The target is a pyridoxamine 5'-phosphate oxidase family protein from Nocardia sp. BMG51109.

Target sequence: MTSRLSVSHLLPPDEALRRLATVRFGRLVYSRRALLAVHPVDHLVDDGVIVVHTDPATLTLTGHRQVVAYEADSIDNDTRVGWHVTVEGVVEEVGEPDRLRWYQEVWHPAAVAGRLLRIHPEIVTGAEYRGPATIMTG

Starting antibody Fv, numbered sequentially along each chain: VH: EVQLQESGAELVRPGTSVKMSCKAAGYSFTRYYIGWVKQRPGHGLEWIGDISPSKGKTNYNEKFKGKATLTADTSSSTAYMQLSSLTSEDSALYYCARRDDFDQYLYHYWGQGTLVTVSA VL: DIVMTQSPASLSASVGETVTITCRASENVSVFLTWYQQKQGKSPQLLVYNGNRLAEGVPSRFSGSGSGTQFSLKINSLQPEDFGSYYCQHGYNGPFTFGTGTKLEIK

Here is the predicted structure of the unmutated complex.
Amino acid sequence: MTSRLSVSHLLPPDEALRRLATVRFGRLVYSRRALLAVHPVDHLVDDGVIVVHTDPATLTLTGHRQVVAYEADSIDNDTRVGWHVTVEGVVEEVGEPDRLRWYQEVWHPAAVAGRLLRIHPEIVTGAEYRGPATIMTG
Amino acid sequence: EVQLQESGAELVRPGTSVKMSCKAAGYSFTRYYIGWVKQRPGHGLEWIGDISPSKGKTNYNEKFKGKATLTADTSSSTAYMQLSSLTSEDSALYYCARRDDFDQYLYHYWGQGTLVTVSA
Amino acid sequence: DIVMTQSPASLSASVGETVTITCRASENVSVFLTWYQQKQGKSPQLLVYNGNRLAEGVPSRFSGSGSGTQFSLKINSLQPEDFGSYYCQHGYNGPFTFGTGTKLEIK
């Protein structure tokens, strides 16, 4: 009896959101003129809100309700053990001067010229992947 | 070098209040929550609550609501805890600690502790 | 509130021995479990976070394991500086309660 399957379990939304705080890198996904754009970005999680640091040209804010997706993972390429989380929520620019200053201390000074966005989670989904199946010998 | 310097020992009478301080150095004070922890002699550690100096946001263990009041002064990089209506149960060593970056609820750096003795 | 129970409450061991301390949470705390060391007369110091990650500067003879409700701290080949008290703490939701503590004494 031999199996090398990766097994997943769903994470409750509150647990899934907390997993994002344990990593600093993910992918921002948004719609642009009927196409999807996907950009890797750095993030942090502050009181359940996702703050991302992007290039100034990455996303054009419309001034209207605008929903994006954000996802991050910690999955080992060899074992497939880890987790993946996707968040859908409203995006807005971080514009408050005091907030900009202290978030920017998290990122390298050369990246200070970038833009900070915050994503307010509305839908959070997550899954945990267990490693490959046990190899059985008879 | 990150340092948290707490105020000195307090010998106080029941029914009074005490205010202790936690002065931070070596990092950006406003970026990190400061947590407060009680340790009674021969007992374990109890989480009292934490405060964000920049946001003014506080979170309290329900056991300590009405007992402890957390404040912070960004101009002096100092966090404060006031304990009110002191009883012998409040005699303890009180630590301040800097919480890890943002939504990670653990403590890398601790003060040396403030000993409060409530004595009739 | 999530109740954190450590076992054993106290433990005597000799230098060079390997010991294991356990921490049980009354509710699922996922991977959000931290271990602290407190030497007598000193403040607590971070050892292990997120269940199994060593804090910077912590010797590799320390290791953490577990998730959910059951966690362990293992100390291989005890050194004189390892004696003291050990506390777990969950970081899942407030209040962020600590374990009951384990005192590790030299035999």

All structures and binding effects here are computed rather than measured.

Problem: Heavy-chain Lys55 (CDR-H2) forms salt bridges with target Asp46 and Asp47, and heavy-chain Asp101 (CDR-H3) with target Arg24. Light-chain Ser30 (CDR-L1) hydrogen-bonds to target Glu15 and Arg19. Would Lys55Arg, Asp101Tyr and Ser30Pro make predicted binding worse or better?

Solution: Worse, so the starting design stays. Arg55 keeps the salt bridges, but Tyr101 trades its own for contact with target Trp102, and Pro30 cannot make serine's hydrogen bonds. Those polar losses may explain the decline.

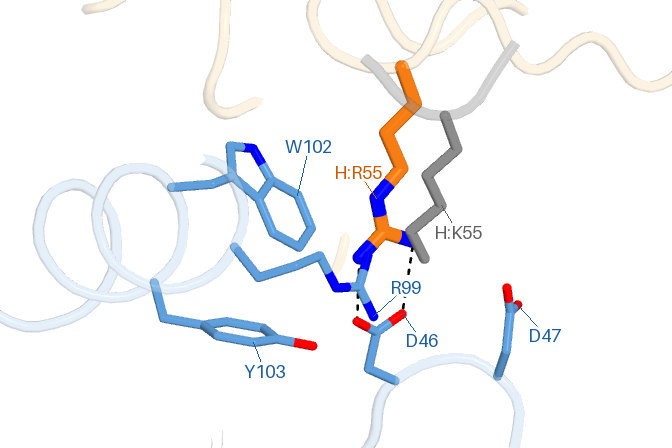
Heavy-chain Lys55Arg near target Asp46, Asp47 and Arg99, with the old side chain gray, the new orange and the target blue. The close-ups each come from a single predicted structure, whose polar contacts are dashed; a bond that most other predictions lack is treated as absent in the text.

Problem: In the heavy chain, Arg31 (CDR-H1) rests against target Trp102 and Val106, Tyr33 grazes target Asp47, and Asp103 hydrogen-bonds to the backbone of target Val45, Asp47 and Gly48. Do Arg31His, Tyr33Phe and Asp103Ser give a better or a worse predicted binder?

Solution: A far worse one, with no reliable placement on the target. Serine may be too short to reach the backbone that aspartate holds.

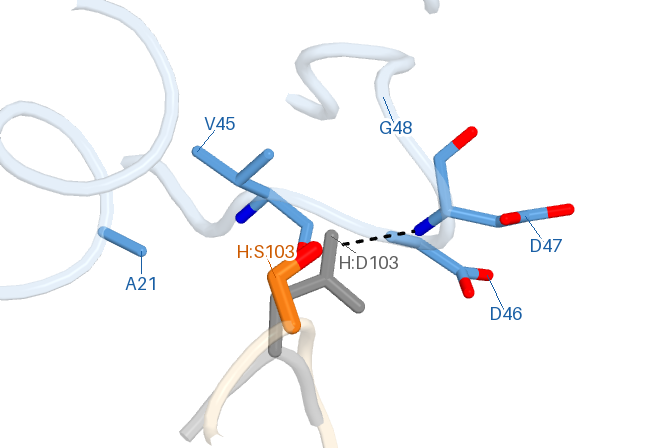
Heavy-chain Asp103Ser beside target Val45 through Gly48.

Problem: The same heavy-chain Arg31, Asp101 and Asp103 touch the target's Trp102, Arg24 and Val45 region, respectively. True or false: Arg31Phe, Asp101Gln and Asp103Phe weaken predicted binding.

Solution: True, greatly, and the pose becomes uncertain. Like serine, phenylalanine probably cannot reproduce Asp103's hydrogen bonds, though neither replacement is tested alone.

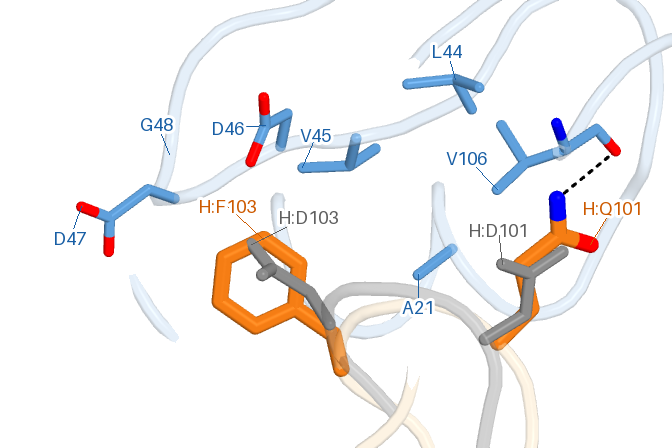
Heavy-chain Asp103Phe and Asp101Gln near target Val45, Asp46 and Val106.

Problem: In the light chain, Val31 leans on target Arg19, Arg53 (CDR-L2) brushes target Thr22, and the backbone of Gly91 (CDR-L3) hydrogen-bonds to target Arg18. Which way does predicted affinity move with Val31Glu, Arg53Leu and Gly91Phe?

Solution: Sharply downward, without a dependable pose. Glycine has no side chain, so adding one may crowd or reshape the loop that meets Arg18.

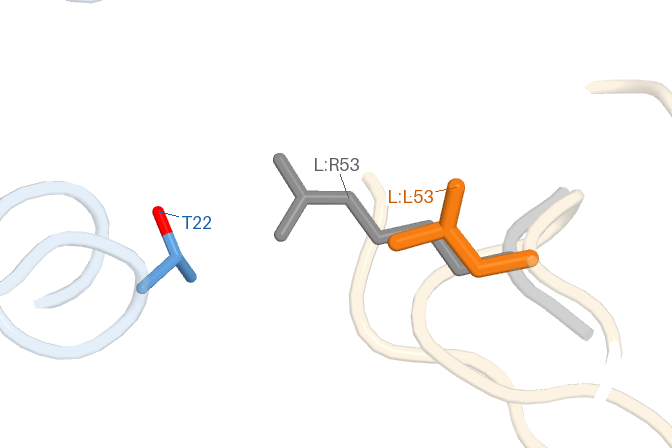
Light-chain Arg53Leu near target Thr22, overlaid on the earlier pose.

Problem: Heavy-chain Phe102 nestles among target Leu44, Asp46, Trp102, Tyr103 and Val106, while light-chain Ser30 and Gly91 bond to the helix carrying target Arg18. Would Phe102Tyr, Ser30Asp and Gly91Val help or hurt predicted binding?

Solution: They hurt badly, leaving the complex unresolved. Tyrosine's hydroxyl may fit poorly in a largely hydrophobic pocket, and Asp30 could repel target Glu15.

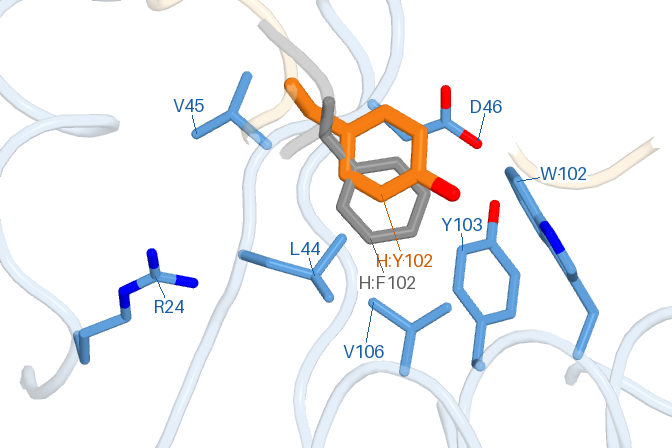
Heavy-chain Phe102Tyr among target Leu44, Trp102, Tyr103 and Val106.

Problem: In the heavy chain, Ser28 hydrogen-bonds to target Glu105, Arg31 lies against target Trp102, and Ser54 skims that tryptophan. Do Ser28Thr, Arg31His and Ser54Tyr yield a better or a worse predicted binder?

Solution: A far better one, and all three carry forward. His31 both rests on and hydrogen-bonds to target Trp102, Tyr54 lightly touches target Asp98 and Arg99, and Thr28 has no lasting contact. Elsewhere, heavy-chain Asp103 gains a backbone hydrogen bond to target Arg18, while Lys55 loses its salt bridges.

A compact, polar ring may suit the tryptophan better than a flexible arginine, although no replacement can take sole credit. Arg31His also appears in the second step, so that loss probably comes from its companions.

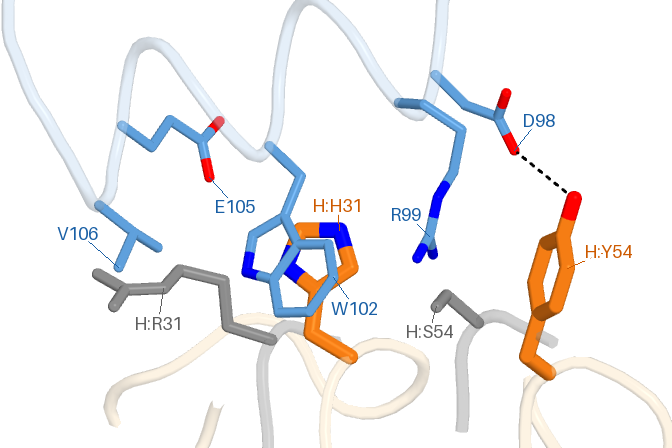
Heavy-chain Arg31His and Ser54Tyr near target Asp98, Arg99 and Trp102.

Problem: Heavy-chain Ser52 and Lys55 have no stable target contact now, while light-chain Gly91 still bonds to target Arg18. True or false: with Ser52Asn, Lys55Tyr and Gly91Asp, predicted binding falls below the best design so far.

Solution: True, far below, with no clear pose. Gly91Asp is the likeliest cause, as it alone alters a contacting residue.

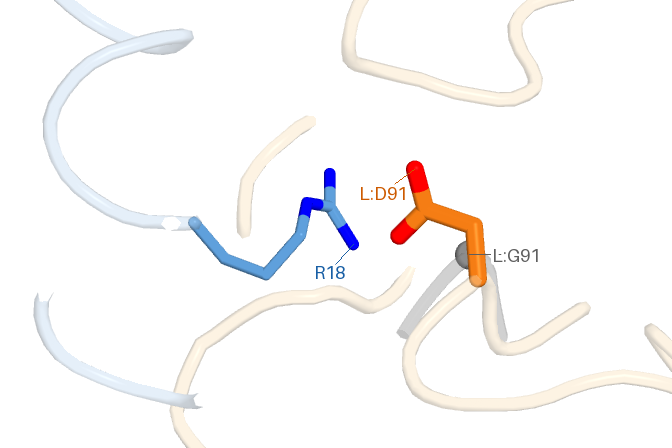
Light-chain Gly91Asp beside target Arg18, overlaid on the earlier pose.

Problem: Light-chain Gly94, like heavy-chain Lys55, makes no lasting contact. Where does predicted affinity go when Gly94Arg joins Lys55Tyr and light-chain Gly91Asp, at the Arg18 contact?

Solution: Steeply down, and the placement is again uncertain. Aspartate might seem a natural partner for the target's arginine, but this contact uses the backbone, and room may matter more than charge.

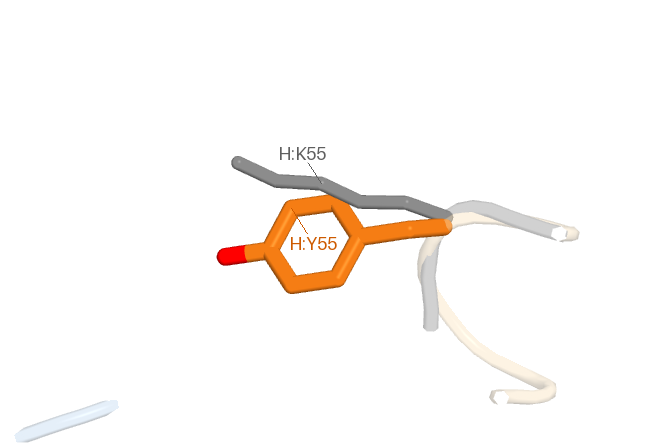
Heavy-chain Lys55Tyr, overlaid on the earlier pose, with no target residue close enough to draw.

Problem: Heavy-chain Asp101 now only brushes target Val106, and light-chain Val31 and Gly91 meet target Arg19 and Arg18. Would Asp101Gln, Val31Ile and Gly91Asp improve or worsen predicted binding?

Solution: They worsen it greatly, and no pose is convincing. Gly91Asp recurs with different partners, strengthening the suspicion against it.

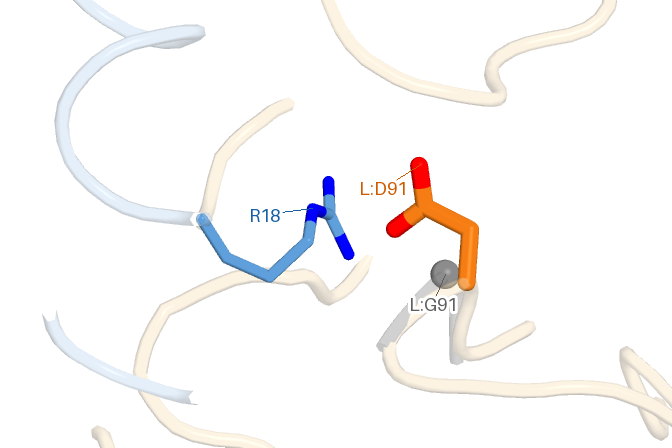
Light-chain Gly91Asp next to target Arg18, overlaid on the earlier pose.

Problem: Heavy-chain His31 engages target Trp102. Light-chain Asn28 hydrogen-bonds to target Glu15, and light-chain Tyr92 contacts target Asp14, Glu15 and Arg18. Do His31Lys, Asn28His and Tyr92His make a stronger or a weaker predicted binder?

Solution: A much weaker one, lacking a reliable pose. Both ends of the interface change together, so the cause is unclear.

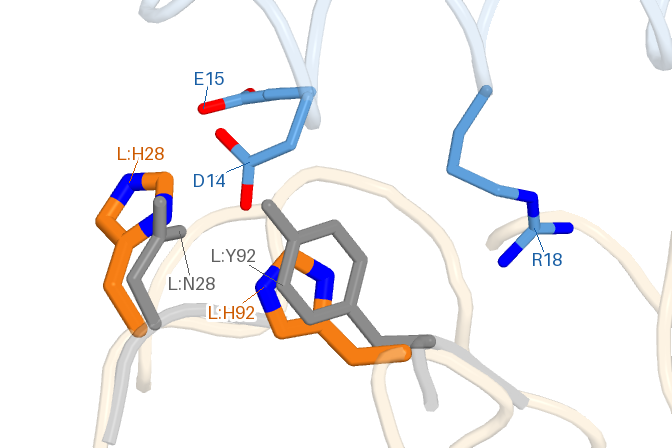
Light-chain Tyr92His and Asn28His near target Asp14, Glu15 and Arg18, overlaid on the earlier pose.

Problem: Heavy-chain His31 and Tyr54 meet the target's Trp102 helix, and light-chain Gly91 holds target Arg18. True or false: His31Phe, Tyr54Gly and Gly91Asp reduce predicted binding.

Solution: True, by a wide margin, with the pose in doubt. Phenylalanine lacks histidine's hydrogen bonding and glycine removes a ring, but Gly91Asp could suffice to explain the drop.

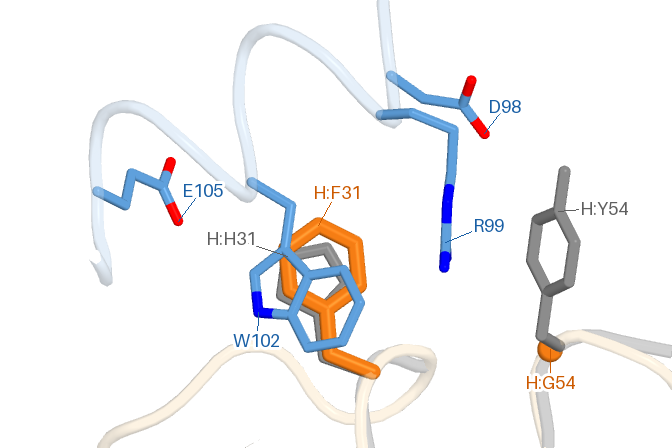
Heavy-chain His31Phe and Tyr54Gly near target Arg99 and Trp102, overlaid on the earlier pose.

Problem: Heavy-chain Thr28 has no steady partner, heavy-chain Phe102 fills its pocket, and light-chain Asn28 bonds to target Glu15. Which way do Thr28Ala, Phe102Tyr and Asn28Gln move predicted affinity?

Solution: Far downward, with no settled pose. The added hydroxyl is again suspect, this time with Gly91 intact.

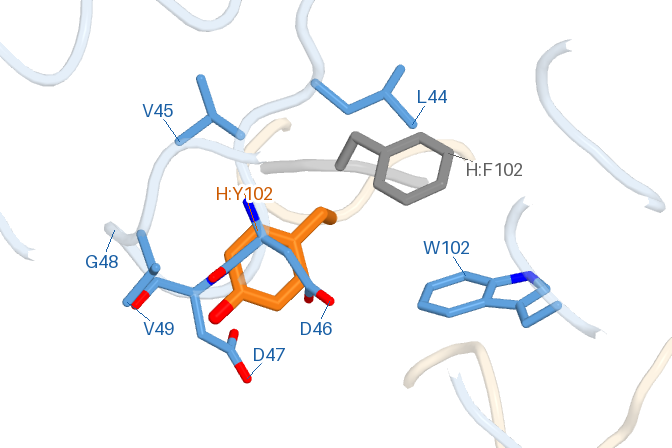
Heavy-chain Phe102Tyr near target Leu44, Asp46 and Trp102, overlaid on the earlier pose.

Problem: Heavy-chain Tyr54 grazes target Asp98 and Arg99, heavy-chain Phe102 sits against target Leu44, and light-chain Ser30 bonds to target Glu15 and Arg19. Would Tyr54Phe, Phe102Tyr and Ser30Arg leave predicted binding worse or better?

Solution: Far worse, and the docking is unreliable. Besides the recurring tyrosine, Arg30 may repel target Arg19. A small neutral hydroxyl plausibly fits best between opposite charges.

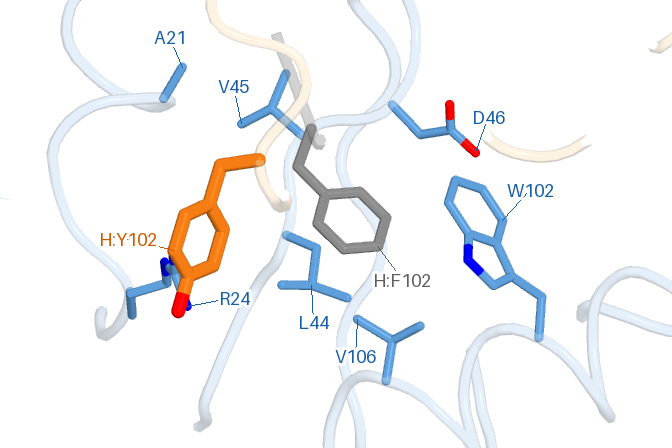
Heavy-chain Phe102Tyr near target Leu44, Trp102 and Val106, overlaid on the earlier pose.

Problem: In the heavy chain, Tyr32 lightly touches target Trp102 and Val106, while Tyr33 and Arg99 skim target Asp47. Do Tyr32Ile, Tyr33Glu and Arg99Asn produce a better or a worse predicted binder?

Solution: A far worse one, with no credible pose. Such faint contacts do not explain this, though extra negative charge near Asp47 or altered loop shapes might.

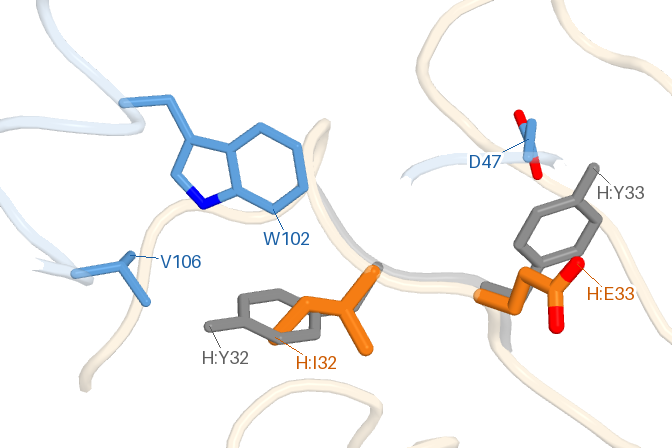
Heavy-chain Tyr33Glu and Tyr32Ile near target Asp47, Trp102 and Val106, overlaid on the earlier pose.

Problem: Heavy-chain Lys55 and Asp100 lack stable contacts, and heavy-chain Asp101 just reaches target Val106. True or false: Lys55Tyr, Asp100Glu and Asp101Gln weaken predicted binding.

Solution: False; it improves, and all three are kept. Tyr55 hydrogen-bonds to target Arg99, Glu100 finds no steady partner, and Gln101 brushes target Trp102 and Val106. Heavy-chain Tyr54 settles against Trp102, His31 shifts its hydrogen bond to target Glu105, and Asp103 swaps its backbone bond from target Arg18 to Val45.

A neutral tyrosine may suit Arg99 better than a positive lysine, though the credit cannot be divided. Earlier losses involving Lys55Tyr or Asp101Gln probably reflect their companions.

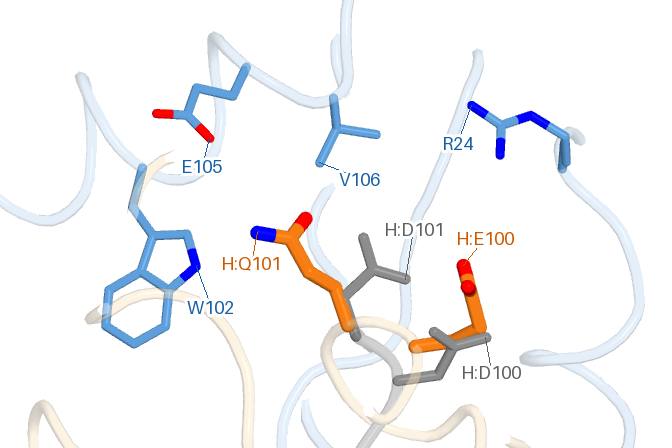
Heavy-chain Asp101Gln and Asp100Glu near target Arg24, Trp102 and Val106.

Problem: Heavy-chain Tyr55 bonds to target Arg99. Light-chain Phe32 lies across target Arg18, Arg19 and Thr22, and light-chain Arg53 grazes Thr22. Where does predicted affinity go with Tyr55Pro, Phe32Val and Arg53Lys?

Solution: Far down, with an uncertain pose. Proline removes the bonding hydroxyl, and valine probably cannot cover the helix as a broad ring does.

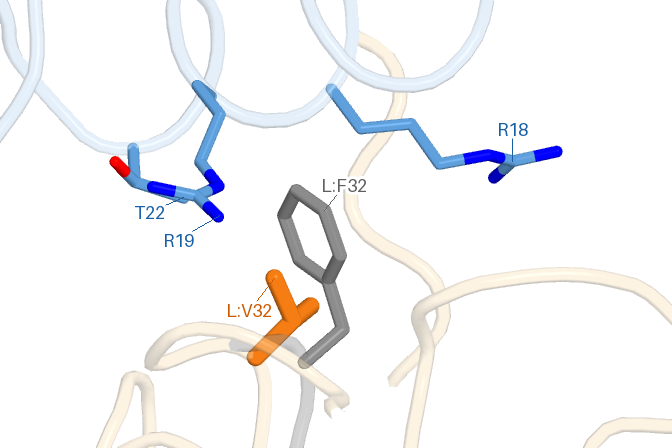
Light-chain Phe32Val beside target Arg18, Arg19 and Thr22.

Problem: Heavy-chain Phe102 occupies its pocket, while light-chain Phe32 and Tyr92 rest along the target's Arg18 helix. Would Phe102Met, Phe32Glu and Tyr92Val strengthen or weaken predicted binding?

Solution: They weaken it greatly, and no pose is dependable. Each removes an aromatic ring, probably sacrificing close packing.

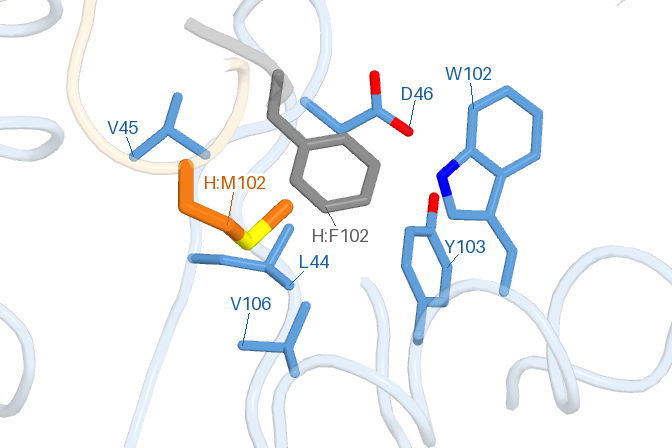
Heavy-chain Phe102Met among target Leu44, Trp102 and Val106, overlaid on the earlier pose.

The best design overall carries heavy-chain Ser28Thr, Arg31His, Ser54Tyr, Lys55Tyr, Asp100Glu and Asp101Gln. It is predicted to bind far better than the start, with a confidently modelled interface.

Final sequence: VH: EVQLQESGAELVRPGTSVKMSCKAAGYTFTHYYIGWVKQRPGHGLEWIGDISPYYGKTNYNEKFKGKATLTADTSSSTAYMQLSSLTSEDSALYYCARREQFDQYLYHYWGQGTLVTVSA VL: DIVMTQSPASLSASVGETVTITCRASENVSVFLTWYQQKQGKSPQLLVYNGNRLAEGVPSRFSGSGSGTQFSLKINSLQPEDFGSYYCQHGYNGPFTFGTGTKLEIK

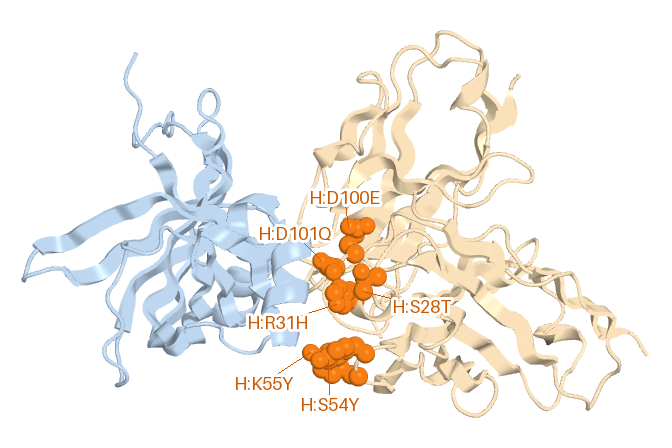
The final complex, with the target pale blue, the binder pale orange and changed side chains as orange spheres.

The predictions favor a heavy chain with phenylalanine at 102 for the hydrophobic pocket and aspartate at 103 for the target's backbone from Val45 to Gly48. Along the target's Trp102 helix, they favor polar rings, namely His31, Tyr54 and Tyr55, with Thr28 bonding to target Glu105. In the light chain, they favor neutral, polar Asn28 and Ser30 near target Glu15, Val31 against Arg19, aromatic Phe32 and Tyr92, and glycine at 91.

They discourage any side chain at light-chain 91, charge or proline at light-chain 30, and replacing heavy-chain Phe102 or Asp103. Because every step combines replacements, these preferences remain inferences.